Q: The target is a DUF2190 family protein from Planctomycetota, possibly one domain of it: MTRIGDESLARFDHGRKSAIGTTAVQLTTSSMHAPRGVQIKAAVGNSGTVYVGNSDVTAGAADATDGFPLAAGDALFVPIDDPSKIFLVGSAAGQVVHFVVV

The starting design is a 93-residue minibinder: SNKEYAKFKGKSAEELAEIVLKASDKEAEKVLDQISDYLYDNDKELFKKFVKEFAKELKARGDKKKGSLFKKYFSNAAEAVGDEEVLEAVKNA

Here is the predicted structure of the unmutated complex.
Amino acid sequence: MTRIGDESLARFDHGRKSAIGTTAVQLTTSSMHAPRGVQIKAAVGNSGTVYVGNSDVTAGAADATDGFPLAAGDALFVPIDDPSKIFLVGSAAGQVVHFVVV
Amino acid sequence: SNKEYAKFKGKSAEELAEIVLKASDKEAEKVLDQISDYLYDNDKELFKKFVKEFAKELKARGDKKKGSLFKKYFSNAAEAVGDEEVLEAVKNA
């Protein structure tokens, strides 16, 4: 088994999740393998905060289930094997994230 | 946008609804999430038309499971669109 740069880059992918709002939803609709993880960036133009977590993620402050907050333009690397395991919820309607899978 | 959207490109609201209605409930969950993202990103007028027509179709069929999935996966986008009829149609499906 060999892991080399060109074959690793062939598994590289990118995407965008729009209309993130007050219902928690997965980052990606379909399961896919992320050999190293997922880089997420909240769009610079977001009016609110995107909270990152698992399926029970909530938006807000001072609650044990509050997700990791991404203000507009913030980024987070999540070393998880599948972007569909990442859930997002917004503090307001219409938030956007961009992501890459490595 | 997401390359997985190729299978929805060029389809009418009626054709998209048929994809969901013919799918098993398990497959319908995946397809509803994908259609919501696709329409919101690429054709908000078709998004509005699909929501209004599909909500009526689900209610007429009495399909409670696909109605619940429709609500789950269309609520965020309906809120973001900001159209009162669209939001009401999703809430009442």

How does it sit?

A: The poses and binding outcomes here all come from structure prediction rather than measurement. On binder helix 2, D33 and D37 form salt bridges with target K17, and D41 with target R16, while Y40 rests against target S18 and A19. From helix 4, N76 and E79 hold the target loop spanning G21 to T23. This design is the first baseline.

Q: Binder A77 and A80 both graze target A19, and A80 also brushes A93 and G94. Does A77D+A80L leave predicted affinity intact?

A: No, it drops sharply, and no reliable pose emerges. A charge or extra bulk may fit poorly here, but the two effects cannot be separated.

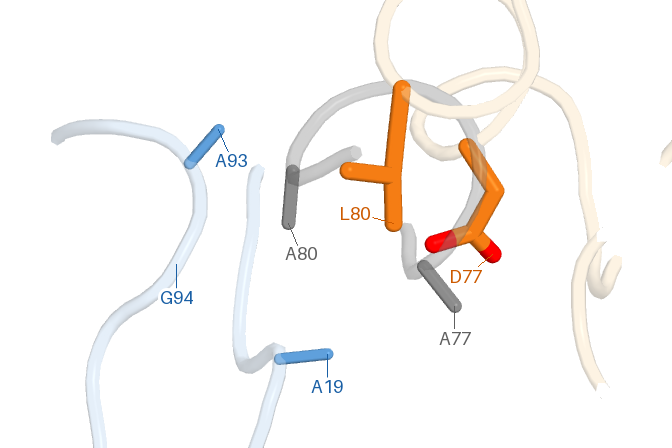
A77D+A80L overlaid on the baseline's pose near target A19, A93 and G94, with old side chains gray, new ones orange and target residues blue. Dashes in these pictures mark polar contacts in a single prediction; some don't hold up in repeat predictions, and the text doesn't count them.

Q: Binder N76 packs against target G21 and T23 and hydrogen-bonds to the backbone of T22 and T23. Would N76S hurt the modelled grip?

A: Yes, severely, leaving the placement uncertain. Serine is probably too short to reproduce the amide's bonds to that loop.

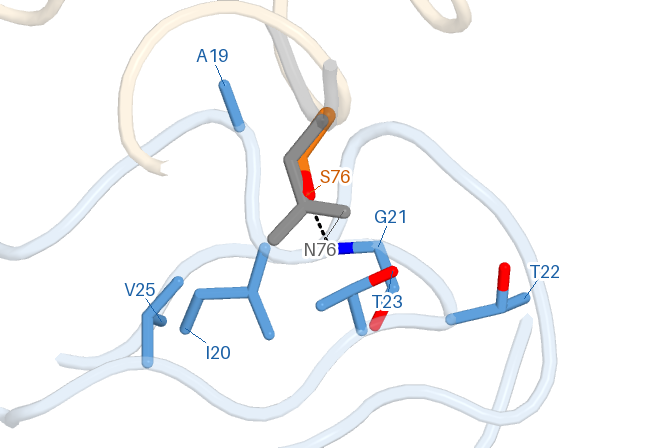
N76S beside target G21, T22 and T23.

Q: Does A80V, at the alanine grazing target A19, A93 and G94, strengthen, weaken or preserve binding, by your estimate?

A: Weakens, by this estimate. Valine packs against target A93, and binder E4 gains a hydrogen bond to target S30, but binder E79 loses its bond to target T22. The branched side chain may nudge helix 4 out of place.

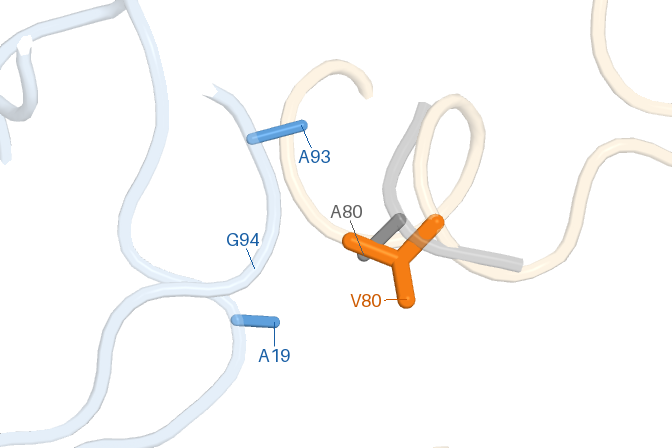
A80V near target A19, A93 and G94.

Q: Binder D41 pairs with target R16 and hydrogen-bonds to S18, while binder N76 holds the target's T22 and T23 backbone. Could D41S+N76G give a tighter predicted hold?

A: No, a far looser one, without a dependable pose. Both helices give up a polar anchor, so neither mutation's share is clear.

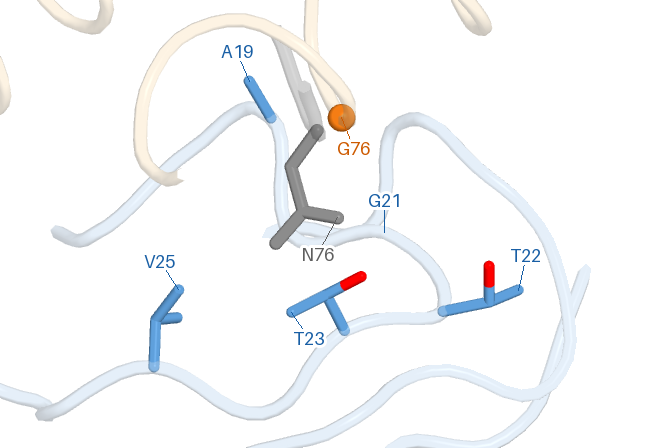
N76G beside target G21, T22 and T23.

Q: Binder Y40 lies against target S18 and A19, with binder A80 also skimming A19. True or false: Y40R+A80G would boost predicted affinity.

A: False; it falls steeply, and the complex is unresolved. Arginine brings positive charge toward an already basic patch, and glycine can destabilize a helix; either could be responsible.

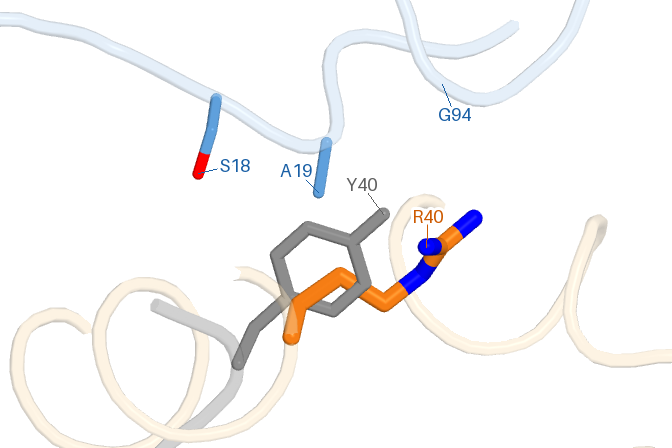
Y40R near target S18, A19 and G94.

Q: Binder E4 has no lasting target contact, and D37 pairs with target K17. Does E4D+D37E leave computed affinity intact?

A: It actually increases, and this variant becomes the baseline. D4 still makes no steady contact. E37 trades the salt bridge for packing against target K17 and S18 and hydrogen bonds to S18's side chain and backbone. Binder K3 also settles against target R16. Glutamate's longer reach is the likely cause, though it is not isolated.

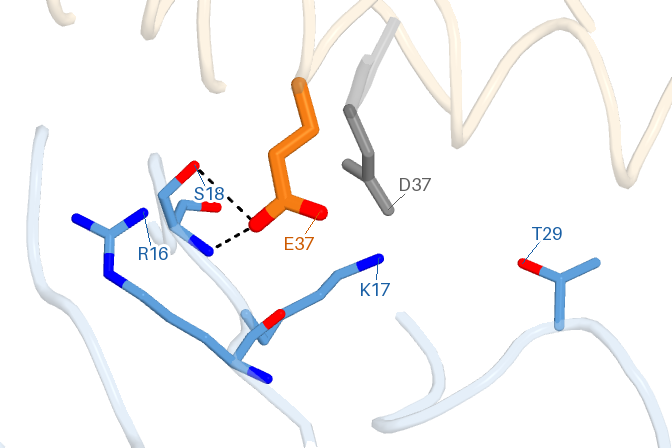
D37E beside target R16, K17 and S18.

Q: Binder E79 hydrogen-bonds to target T22. Would E79D hurt the predicted grip?

A: No, it should hold steady, and the baseline stays. The shorter D79 packs against target A93 instead, and binder K3 leaves target R16. The bond from position 79 seems dispensable.

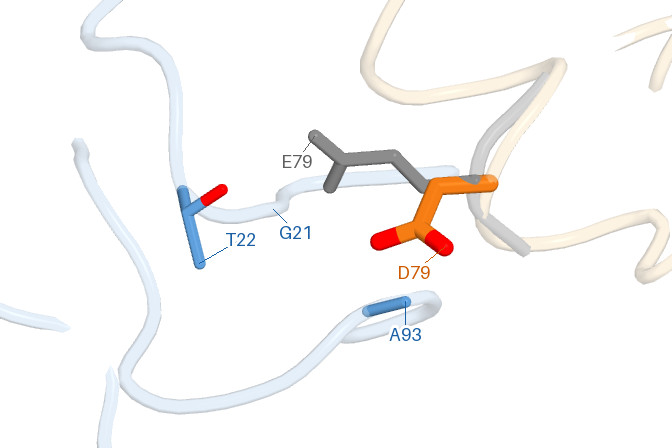
E79D near target G21, T22 and A93.

Q: Binder N2 only skims target H14, G15, R16 and F99. What is your estimate for N2V?

A: It strengthens binding greatly, by this estimate, and joins the baseline. V2 packs against target D13, H14, M32 and F99, and forms backbone hydrogen bonds with D13 and H14. Binder K3 moves from target R16 to pack against F99 and bond to L27's backbone, despite nearing the like charge of K17. Valine is hydrophobic and favors extended backbones, which probably helps the binder's tail lie along the target strand.

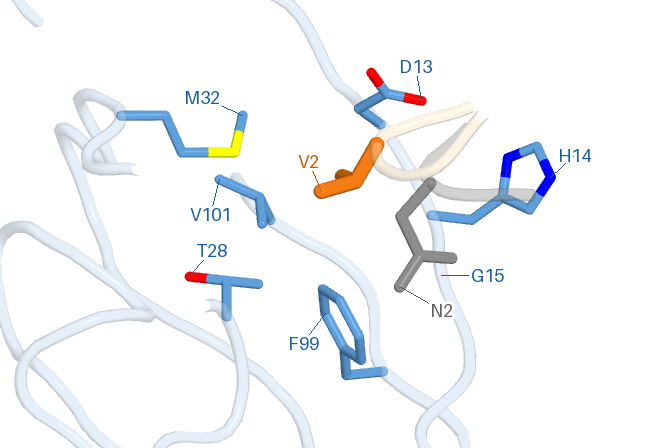
N2V among target D13, H14, M32 and F99.

Q: Binder Q34 brushes target S30. Could Q34L give a tighter modelled hold?

A: No, the hold stays similar, and Q34 remains. Leucine finds no steady partner, suggesting a peripheral position. Binder V2 loses its backbone bond to target D13 at no evident cost.

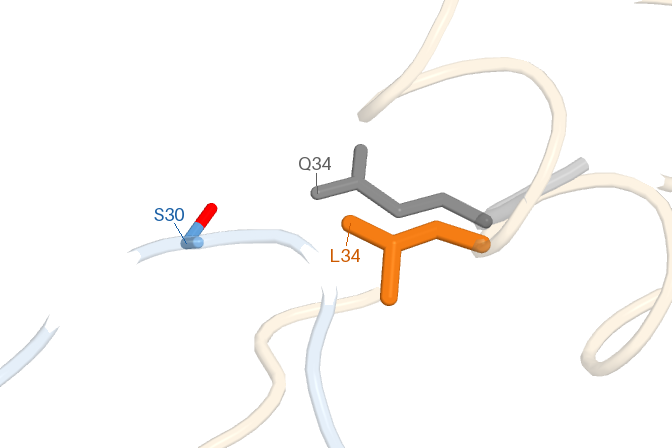
Q34L near target S30.

Q: Binder E37 packs against target K17 and hydrogen-bonds to S18. True or false: E37R would boost computed affinity.

A: False; it plunges, and no trustworthy pose remains. Arginine probably cannot replace glutamate as a hydrogen-bond acceptor, and target R16 and K17 would repel it.

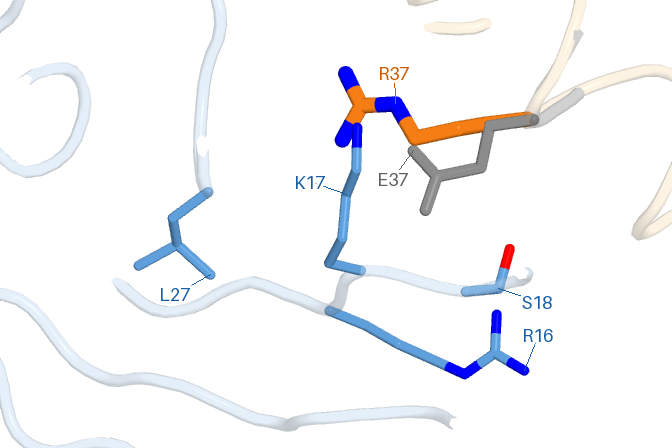
E37R overlaid on the baseline's pose near target R16, K17 and S18.

Q: Binder A80 now lightly touches target A93 and G94. Does A80S leave predicted affinity intact?

A: No, it drops. Serine makes the same faint contacts, so these do not explain the loss. Its polarity or weaker helix preference might.

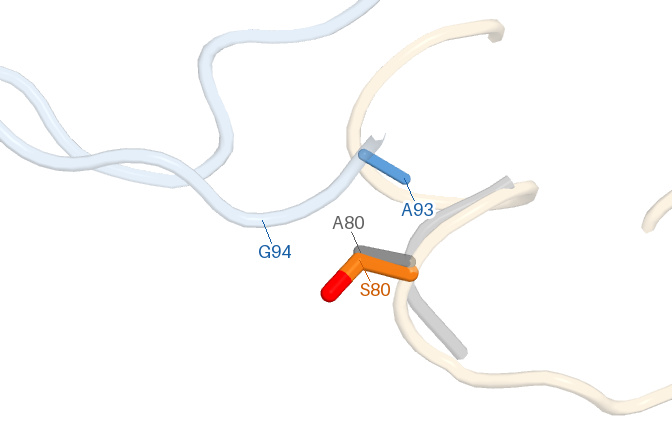
A80S near target A93 and G94.

Q: Binder V2 sits against target D13, H14, M32 and F99, and binder N76 bonds to the target's T22 and T23 backbone. Would V2A+N76F hurt the modelled grip?

A: Yes, badly, with no convincing pose. Alanine offers less packing surface, and phenylalanine lacks the amide. Either or both could account for it.

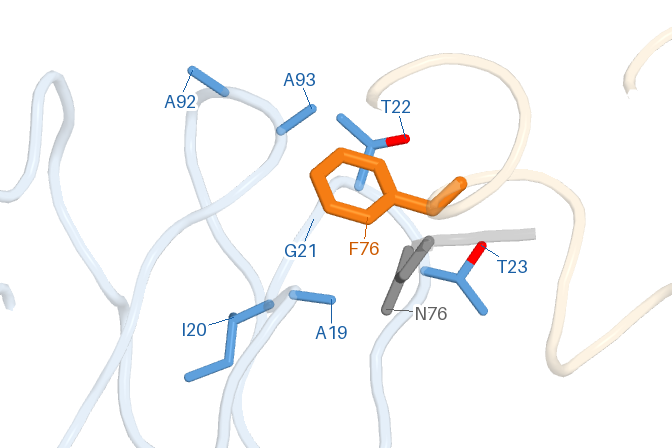
N76F overlaid on the baseline's pose near target G21, T22 and T23.

Q: What is your estimate for N76Y alone, replacing that same link to the target's G21 to T23 loop?

A: It weakens binding greatly, by this estimate. Tyrosine hydrogen-bonds to target K17 and packs against K17, A19 and V25, abandoning the original backbone bonds. Binder E37 gains a salt bridge to target K17, and binder Y40 and Y73 gain packing, but binder K3 loses target L27 and F99. Asparagine's precise fit apparently matters more than added bulk.

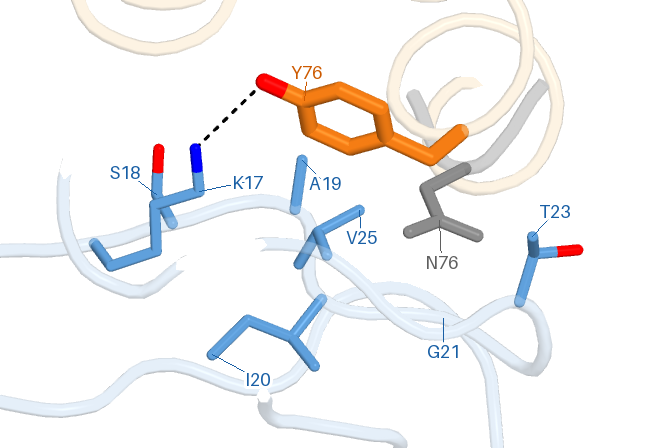
N76Y among target K17, A19, T23 and V25.

Q: Binder D41 engages target R16 and S18, and binder E79 bonds to target T22. Could D41L+E79L give a tighter predicted hold?

A: No, a much looser one, with the pose in doubt. Leucine can make none of those polar bonds. Losing D41 may matter more, since E79D is tolerated, but that mutation keeps the charge, so the evidence is weak.

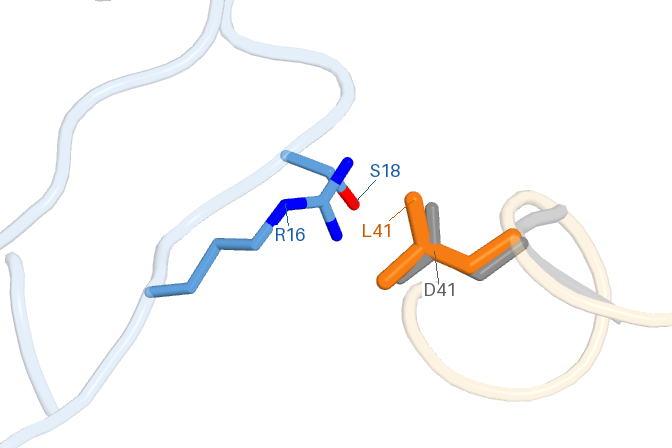
D41L overlaid on the baseline's pose near target R16 and S18.

Q: Binder E29 grazes target T29. True or false: E29T would boost predicted affinity.

A: False; it stays level, and E29 is kept. The new threonine is just as marginal, although binder Y73 gains packing against target T29. This edge position seems to contribute little.

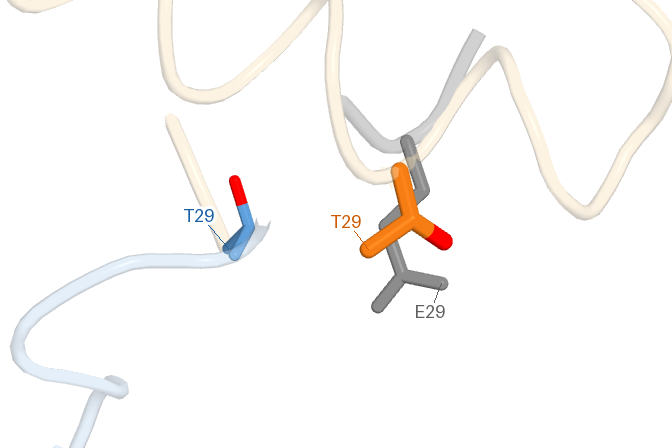
Binder E29T near target T29.

Q: Does A80K, at the alanine skimming target A93 and G94, leave computed affinity intact?

A: No, it drops steeply, with no reliable placement. Lysine is probably too long and polar here. Taken with valine and serine, this suggests a preference for something both small and nonpolar.

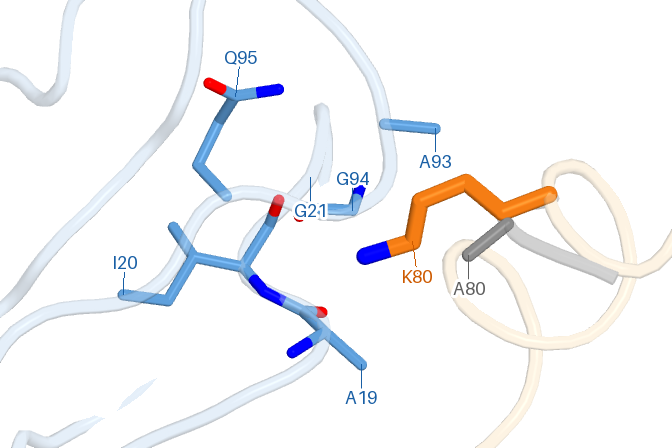
A80K overlaid on the baseline's pose near target A19, A93 and G94.

Q: Binder E37 lies against target K17 and bonds to S18, while binder K72 brushes target T23 and V25. Would E37D+K72L hurt the predicted grip?

A: Yes, it would weaken it. D37 only grazes target K17 and S18, and L72 only grazes target T23, A24 and V25. Binder Y40 gains packing against target S18, and binder K3 swaps target L27 and F99 for R16. This again suggests that glutamate's length matters, though K72L may contribute.

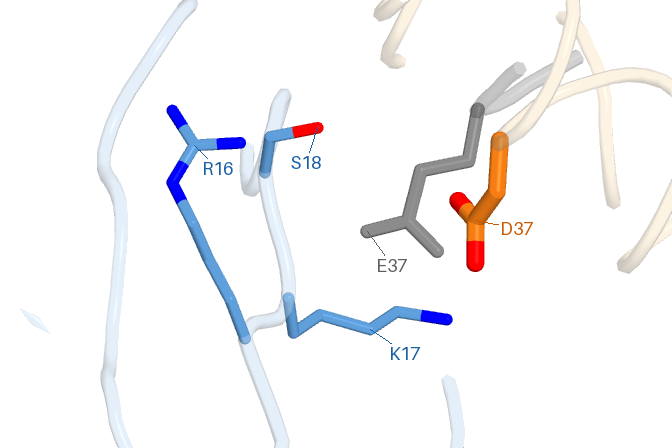
E37D beside target R16, K17 and S18.

Q: Which design comes out best overall?

A: The one carrying N2V+E4D+D37E, which has a confidently modelled interface and is predicted to bind far better than the start: SVKDYAKFKGKSAEELAEIVLKASDKEAEKVLDQISEYLYDNDKELFKKFVKEFAKELKARGDKKKGSLFKKYFSNAAEAVGDEEVLEAVKNA

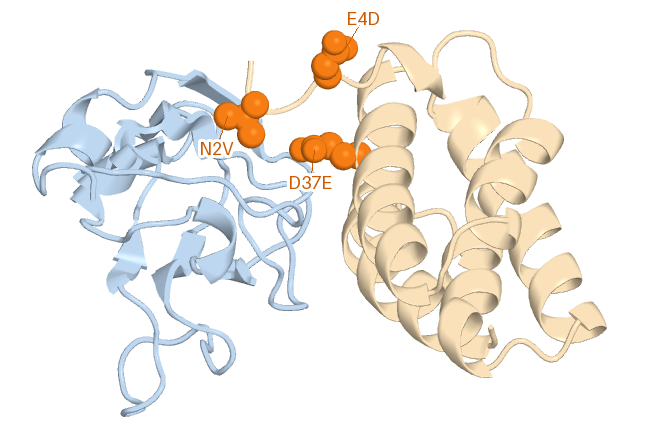
The final complex, with the target pale blue, the binder pale orange and side chains that differ from the start as orange spheres.

Q: What does this target want from a binder?

A: The predictions favor valine at binder position 2, packing against target M32 and F99 while its backbone pairs with D13 and H14. They favor an acidic helix 2 facing target R16, K17 and S18, with glutamate at 37. Binder D33, Y40 and D41 also carry contacts there, though none is tested alone. On helix 4, they favor asparagine at 76 for the target's loop backbone, and alanine at 80.

Binder positions 29, 34 and 79 tolerate their single mutations without predicted gain. The changes to avoid, by these predictions, are positive charge at 37, smaller or aromatic replacements at 76, and larger or polar side chains at 80.